# Mutating a nanobody against a RelE/ParE family toxin

Target, a type II toxin-antitoxin system RelE/ParE family toxin from Alphaproteobacteria (possibly one domain of it): MPLEILRSPAAEADLFDIWAFIAEDSVSAADRHLRRLMEVLHTLAAAPAMGRERGELAPGLRSFPVGNYALYYRIEGNSLILVRALNAARQAEPDLFID

Starting binder, a nanobody of 119 residues: EVQLLESGGGLVQPGGSLRLSCAASGRTSGIISMAWFRQAPGKERELVSEILYRGKTNYADSVKGRFTISRDNSKNTLYLQMNSLKPEDTAVYYCNAKSLETTGFYEYWGQGTLVTVSS

A model of the two together, with the target as the first chain:
């Protein structure tokens, strides 16, 4: 059974910000990209080990790239928890996942 | 699971004003944008105005300066103030919302409210 997808408040804000940034140029492109991100989340819920282990950033953290962005998630019980969704070019630091 | 309910349509003379409302209910916390579309007889549905997550607004060229979109987040209600109405504004006006939900990204439509501008 695929894991249940949950999103932290920070991840929710990240997804809204991604949509808003792209929508300044094209609302239809923003819609398509957000749908793509959700599709990848569902894929990860069915195969959560696909993401790269990122224990150097936070215990149990994994990441998976989607276009110009990366999804950061962890597994808790029967849930996949999206922790952050950040620009892939941004250097990830542990404080993005703790504070 | 967002429900949208429009109100405020009616018959108005050219040069008049109307204010449309769209009440959003259900799971509204994921709403990332709201918009007004309209469809005149024999024409395709067209965007009239939209308000995005960060508050940016966009307007169709044909309504700029005459229409104002706004949103009251405390009431989850979208408004369209329509001034200086013209016969070409006659259409069914639809409320639209886009929502990021646990299972995906979804688009919702209201039933529409008729605006008729005629002498």
């Amino acid at each position: 059974m695929p894991l249940e997808i949950l999103r932290s408040p920070a991840a929710e804000a990240d997804l809204f910000d991604i949509w808003a940034f792209i929508a300044e140029d094209s609302v239809s492109a923003a819609d398509r990209h957000l749908r793509r991100l959700m599709e990848v989340l569902h894929t990860l819920a069915a195969a959560p080990a696909m993401g790269r282990e990122r224990g150097e950033l936070a215990p149990g953290l994994r990441s998976f790239p989607v276009g110009n962005y990366a999804l950061y998630y962890r597994i808790e019980g029967n849930s996949l928890i999206l922790v952050r969704a950040l620009n892939a070019a941004r250097q990830a630091e542990p404080d993005l996942f703790i504070d | 699971e967002v429900q949208l309910l429009e109100s405020g349509g009616g018959l108005v003379q050219p040069g008049g004003s109307l204010r449309l409302s769209c009440a959003a209910s259900g799971r509204t916390s994921g709403i990332i944008s709201m918009a007004w579309f309209r469809q005149a007889p024999g024409k395709e549905r067209e965007l009239v105005s939209e308000i995005l997550y960060r508050g940016k607004t966009n307007y169709a060229d044909s309504v700029k300066g005459r229409f104002t979109i706004s949103r009251d987040n405390s009431k989850n209600t979208l408004y369209l103030q329509m001034n200086s109405l013209k016969p070409e504004d006659t259409a069914v006006y639809y409320c639209n919302a886009k929502s990021l939900e646990t299972t995906g990204f979804y688009e919702y439509w209201g039933q529409g409210t008729l605006v008729t501008v005629s002498s």

The site is mostly helical. Target Leu15, Phe16, Trp19, Leu34 and Met38 form a hydrophobic patch, accompanied by the acidic Asp17, Glu24 and Asp31, and by Arg35 and His42. A target strand adds Glu4, Ile5 and Arg7. The nanobody meets this surface with its three binding loops, CDR1, CDR2 and CDR3.

Residues are numbered sequentially along each chain, not by an antibody scheme. All structures and outcomes here are computed predictions, plausible but untested by experiment.

## 1. p.Leu100Phe + p.Gly104Ala

With these CDR3 mutations, predicted affinity is far lower than for the starting design. Binder Leu100 originally nestles among target Leu15, Phe16, Leu34 and Met38, while binder Gly104 grazes Met38. Both replacements add bulk and may crowd the patch, but the candidate has no reliable modelled position in which to check this.

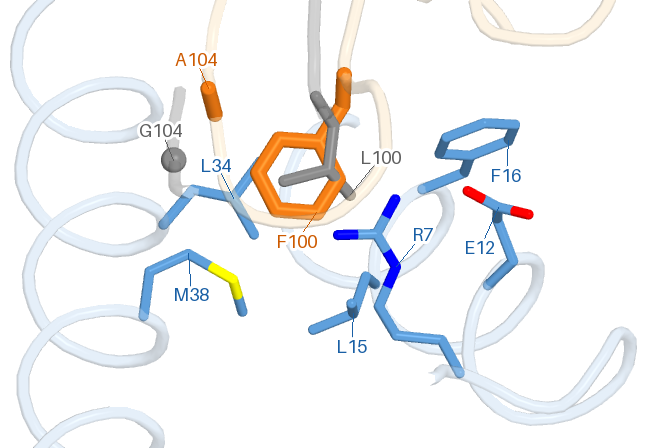
The mutations p.Leu100Phe + p.Gly104Ala, with old side chains in gray, new ones in orange, and target residues, including Leu15, Phe16, Leu34 and Met38, in blue. Throughout, dashed lines are the polar contacts of just the one model drawn; the text follows the consensus of the predictions, so the two can differ.

## 2. p.Tyr53Ile + p.Glu101Trp

This candidate is a much poorer predicted binder. In the starting design, CDR2 Tyr53 rests on target Phe16, and CDR3 Glu101 makes a backbone hydrogen bond to target Arg7. Losing an aromatic partner or accommodating a bulky tryptophan could each be costly, but the new complex is too uncertain to say.

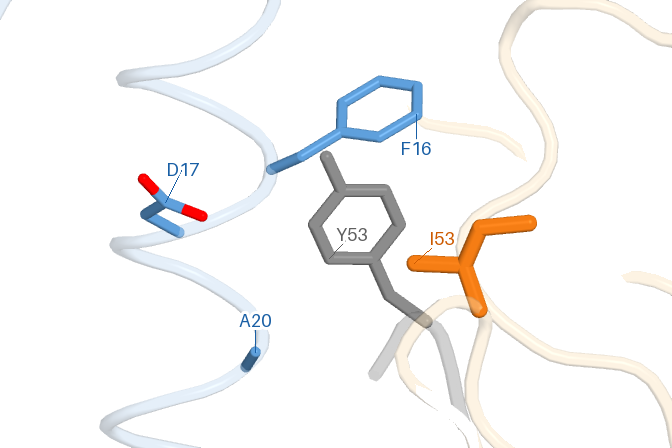
The mutation p.Tyr53Ile, overlaid on the earlier pose, near target Phe16, Asp17 and Ala20.

## 3. p.Arg54Asp + p.Gly104Ala

Predicted affinity decreases sharply. CDR2 Arg54 forms a salt bridge with target Asp17, so aspartate would turn attraction into repulsion. Alanine also adds a methyl group to the binder near target Met38. No trustworthy arrangement emerges, and either mutation could contribute.

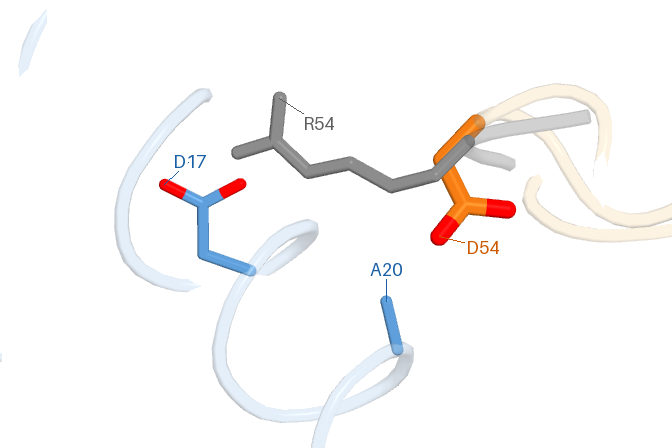
The mutation p.Arg54Asp, overlaid on the earlier pose, beside target Asp17 and Ala20.

## 4. p.Lys98Asn + p.Phe105Val

Together, these mutations are predicted to destabilize the complex greatly. In the original CDR3, Lys98 forms a salt bridge with target Asp31, and Phe105 lies against target Asp31, Leu34 and Arg35. Asparagine lacks the charge and valine the reach, a plausible explanation, although the new contacts cannot be established.

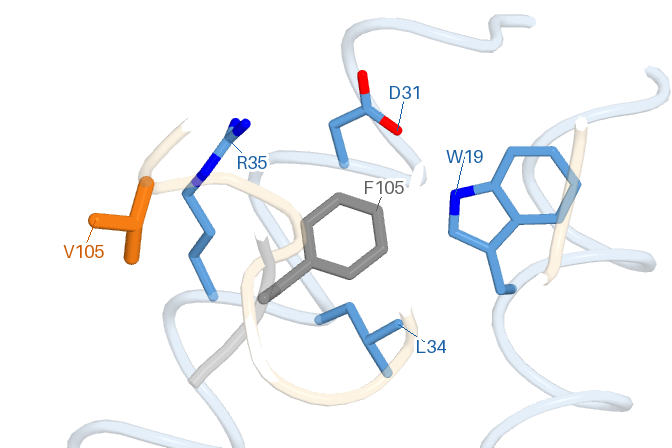
The mutation p.Phe105Val, superimposed on the earlier pose, with target Trp19, Asp31, Leu34 and Arg35.

## 5. p.Ile31Thr + p.Phe105Glu

The pair is predicted to be strongly deleterious. CDR1 Ile31 only brushes target Phe16, whereas binder Phe105 is well engaged. Glutamate there would bring negative charge near target Asp31 and the nonpolar Leu34. This is an inference from the starting structure, since the candidate's placement is unreliable.

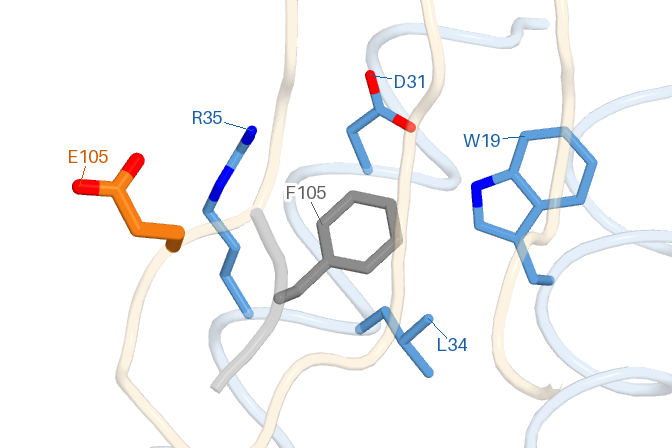
The mutation p.Phe105Glu, superimposed on the earlier pose, with target Trp19, Asp31, Leu34 and Arg35.

## 6. p.Thr102Tyr

Predicted affinity is lower with this CDR3 mutation. Binder Thr102 skims target Ile5, Arg7 and His42. Tyrosine packs against target Glu4 and Ile5, hydrogen bonds to Glu4 and the Ile5 backbone, and makes a backbone hydrogen bond to Arg7. These richer contacts do not explain the result.

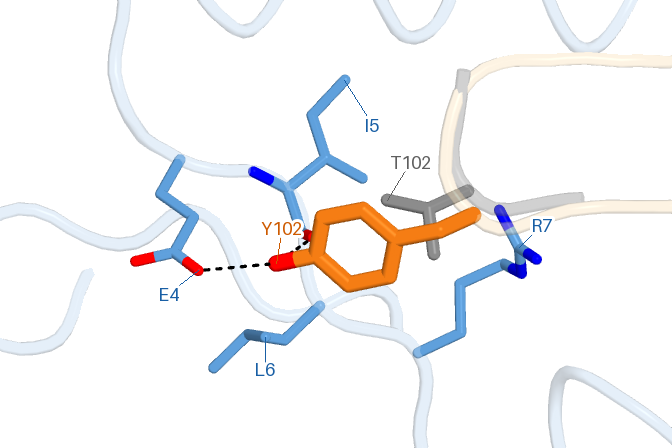
The mutation p.Thr102Tyr alongside target Glu4, Ile5, Leu6 and Arg7.

## 7. p.Arg54Lys

This exchange is predicted to be neutral. Lysine keeps the salt bridge to target Asp17, suggesting that positive charge matters more here than the exact side chain. The starting nanobody remains the best design so far.

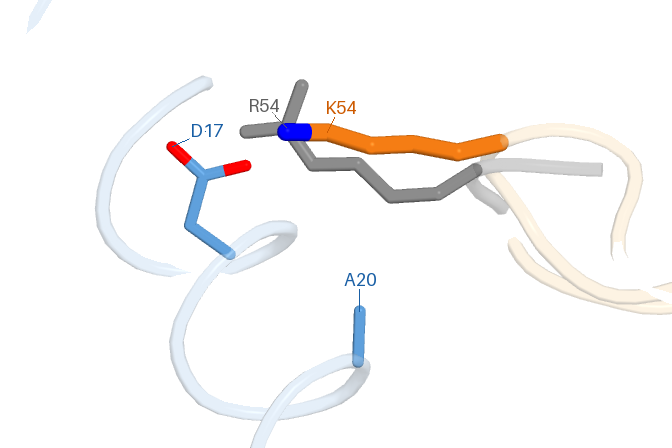
The mutation p.Arg54Lys beside target Asp17 and Ala20.

## 8. p.Leu52Arg + p.Tyr53Arg

Predicted affinity increases, and both CDR2 mutations are carried forward in the best design so far. Binder Arg52 keeps leucine's contact with target Trp19 and adds a salt bridge to target Glu24. Binder Arg53 lies on target Phe16, as tyrosine did.

Arginine can pack against an aromatic ring while offering charge to a nearby acid, which may explain the gain, though neither mutation is tested alone. Elsewhere, target Phe16 gains contact with binder Arg54 and loses it with Leu100, and binder Glu107 comes near the like-charged target Asp31.

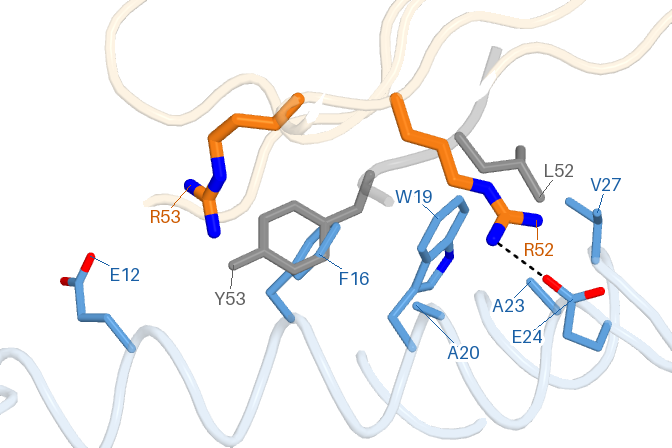
The mutations p.Leu52Arg + p.Tyr53Arg among target residues including Phe16, Trp19 and Glu24.

## 9. p.Phe105Leu

Against the new best design so far, this is a poorer predicted binder. Binder Phe105 now reaches target Trp19 as well as Asp31, Leu34 and Arg35, and leucine keeps all but Trp19. Binder Ser33 also leaves Trp19, and Thr103 loses its backbone hydrogen bond to target His42. In this setting, the losses seem to outweigh new contacts from binder Leu100 and Thr102 to the target strand.

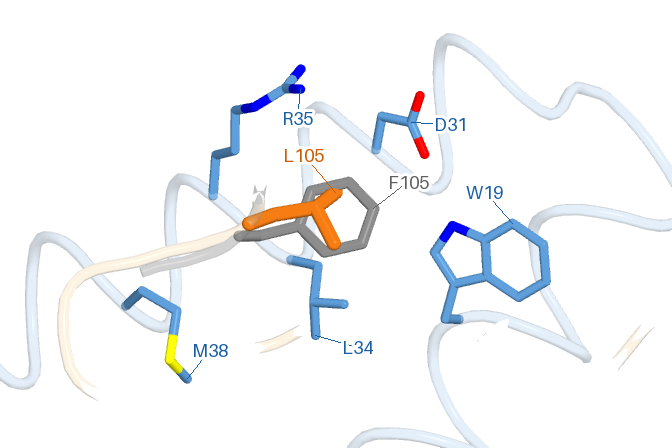
The mutation p.Phe105Leu with target Trp19, Asp31, Leu34, Arg35 and Met38.

## 10. p.Ile32Phe + p.Phe105Val

Predicted affinity is much lower. In CDR1, Phe32 retains isoleucine's contacts with target Phe16 and Trp19 and adds Leu34. Binder Val105, however, gives up target Trp19 and Asp31. Valine may be too short, consistent with candidate 4, but both candidates carry a second mutation.

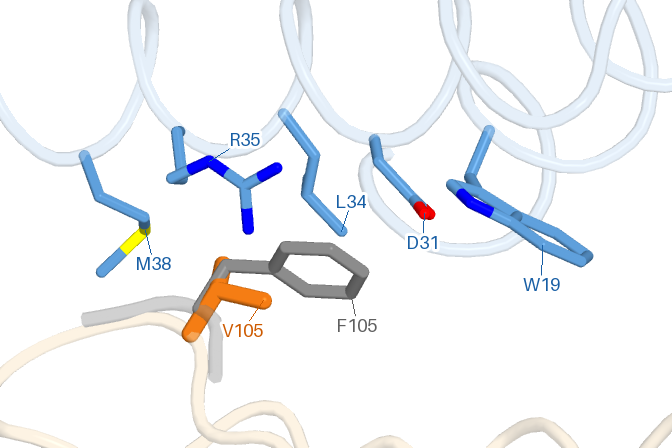
The mutation p.Phe105Val with target Trp19, Asp31, Leu34, Arg35 and Met38.

## 11. p.Thr103Asp + p.Phe105Leu

This combination is predicted to destabilize the complex. Binder Asp103 only grazes target His42, where threonine made a backbone hydrogen bond, and Leu105 again misses target Trp19. Other contacts shift, with binder Arg52 reaching target Ala23, but apparently without making up the difference.

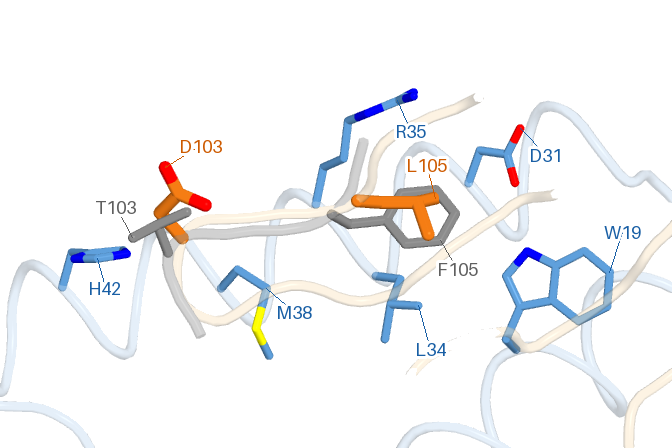
The mutations p.Thr103Asp + p.Phe105Leu near target Trp19, Asp31, Arg35 and His42.

## 12. p.Glu50Asp + p.Leu100Phe

A large decrease in predicted affinity follows. Shortening CDR2 Glu50 removes a marginal contact with target Trp19. Binder Phe100 keeps target Leu15 and Leu34 but loses Met38. Taken with candidate 1, this suggests that a flat ring fits the patch less well than leucine, although neither candidate isolates that change.

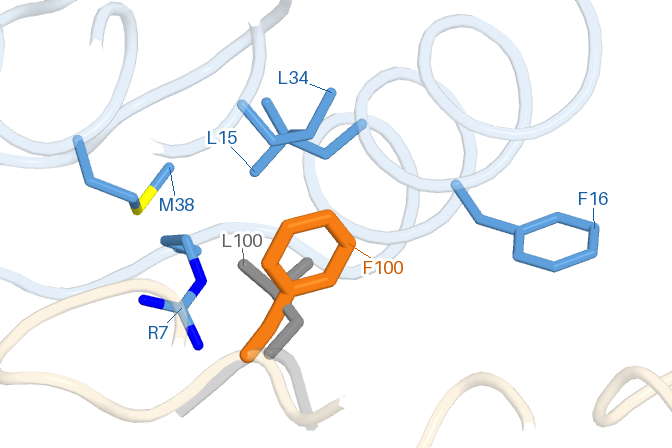
The mutation p.Leu100Phe among target Arg7, Leu15, Phe16, Leu34 and Met38.

## 13. p.Arg52Lys + p.Phe105Leu

These mutations are predicted to be deleterious. Binder Lys52 touches target Phe16 and Trp19 but lacks arginine's salt bridge to Glu24, while binder Leu105 loses Trp19. Because p.Phe105Leu alone is unfavorable in this background, the lysine's share is unclear.

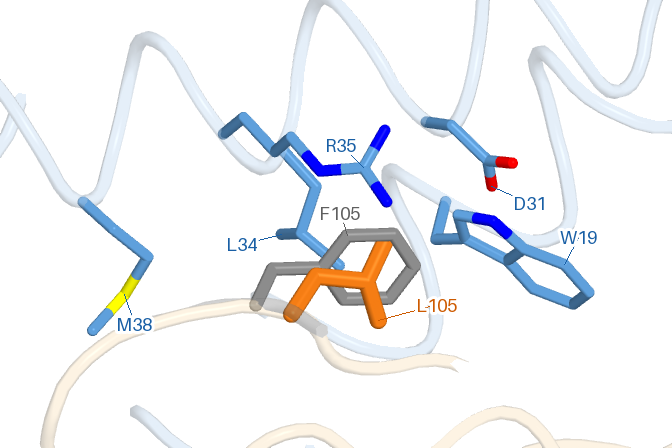
The mutation p.Phe105Leu beside target Trp19, Asp31, Leu34, Arg35 and Met38.

## 14. p.Leu100Arg + p.Phe105Pro

The result is a far poorer predicted binder, with no dependable position on the target. Arginine would put a charge among target Leu15, Leu34 and Met38. Proline would remove the ring at binder position 105 and constrain the CDR3 backbone. Either could disrupt the hydrophobic center of the interface.

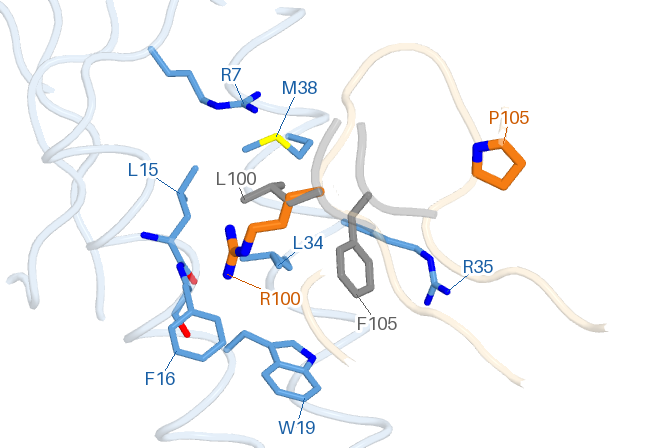
The mutations p.Leu100Arg + p.Phe105Pro, overlaid on the earlier pose, near target Leu15, Trp19, Leu34 and Met38.

## 15. p.Thr102Tyr + p.Thr103Tyr

The two tyrosines are predicted to stabilize the complex, and they join Arg52 and Arg53 in the best design so far. Where binder Thr102 made only glancing contact, Tyr102 packs against target Ile5 and His42, hydrogen bonds to the Ile5 backbone, and makes a backbone hydrogen bond to His42. Binder Tyr103 trades threonine's backbone hydrogen bond to His42 for packing against it.

In candidate 6, Tyr102 lay along the strand without engaging His42. Its new neighbor may help it span both, although the CDR2 arginines also distinguish the two candidates.

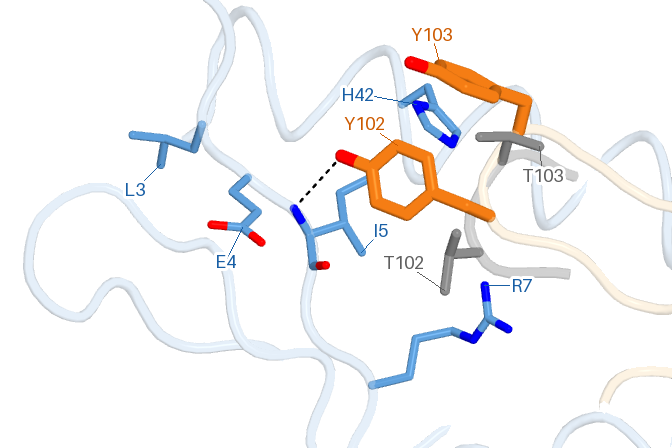
The mutations p.Thr102Tyr + p.Thr103Tyr with target Leu3, Glu4, Ile5, Arg7 and His42.

## 16. p.Glu101Asp + p.Gly104Ser

Predicted affinity decreases steeply. Binder Asp101 preserves the backbone hydrogen bond to target Arg7, and Ser104 lightly touches target Arg35 as well as Met38. Elsewhere, binder Leu100 loses target Leu34, and binder Arg54 loses target Phe16. Glycine may permit a loop shape that other residues resist, which would fit candidates 1 and 3, but the shorter acid could also contribute.

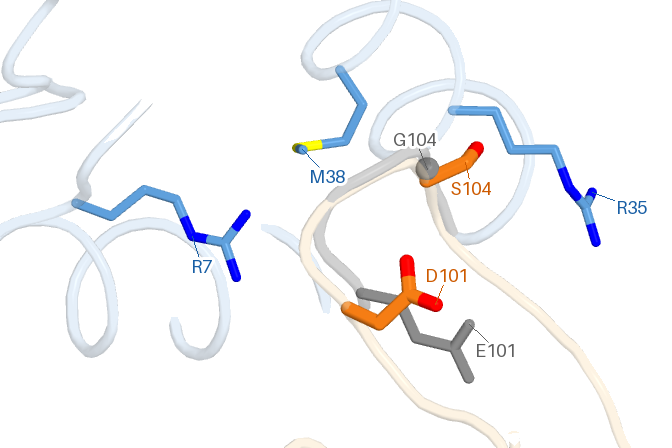
The mutations p.Glu101Asp + p.Gly104Ser near target Arg7, Arg35 and Met38.

## 17. p.Phe105Leu

Predicted affinity is higher, and the mutation is kept. Binder Leu105 again gives up target Trp19 and retains Asp31, Leu34 and Arg35, but now adds a backbone hydrogen bond to Arg35. The close approach of binder Glu107 to target Asp31 also disappears, though that happened in candidates 11 and 13 without an overall gain.

Only Tyr102 and Tyr103 separate this candidate from candidate 9. They may position CDR3 so that leucine fits better, a reminder that a mutation's effect depends on its neighbors.

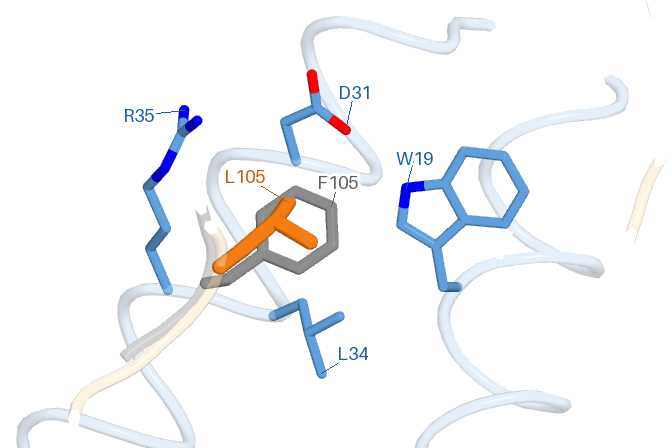
The mutation p.Phe105Leu with target Trp19, Asp31, Leu34 and Arg35.

## The final design and what the target wants

Candidate 17 is the best overall and a far better predicted binder than the start, with a confidently modelled interface. It carries p.Leu52Arg + p.Tyr53Arg + p.Thr102Tyr + p.Thr103Tyr + p.Phe105Leu.

Final sequence: EVQLLESGGGLVQPGGSLRLSCAASGRTSGIISMAWFRQAPGKERELVSEIRRRGKTNYADSVKGRFTISRDNSKNTLYLQMNSLKPEDTAVYYCNAKSLEYYGLYEYWGQGTLVTVSS

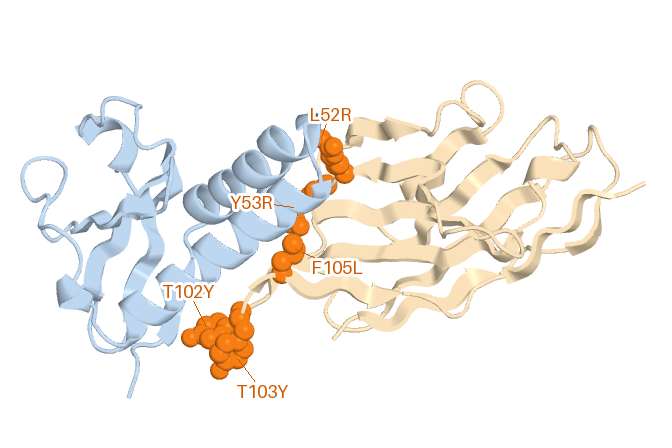
The whole final complex, with the target in pale blue, the binder in pale orange, and side chains that differ from the start as orange spheres.

The predictions favor a closely fitted hydrophobic center. Binder Leu100 sits among target Leu15, Phe16, Leu34 and Met38, while binder Ile32 and Ser33 cover target Trp19. Binder position 105 suits a sizeable nonpolar residue: phenylalanine when positions 102 and 103 are threonines, and leucine when they are tyrosines. Those tyrosines are favored as a pair, engaging target Ile5 and His42, while binder Glu101 holds target Arg7 through a backbone hydrogen bond.

Around this center, the predictions favor positive charge facing the target's acids. Binder Arg52 and Lys56 pair with target Glu24, Arg54 with Asp17, and Lys98 with Asp31. Lysine serves about equally well at position 54, and the arginines at 52 and 53 also pack against target Trp19 and Phe16, respectively.

The predictions argue against an acid at binder positions 54, 103 or 105, loss of charge at 98, phenylalanine or arginine at 100, valine or proline at 105, and replacement of Gly104. Each of these appears only alongside another mutation, so they are cautions rather than proven individual effects.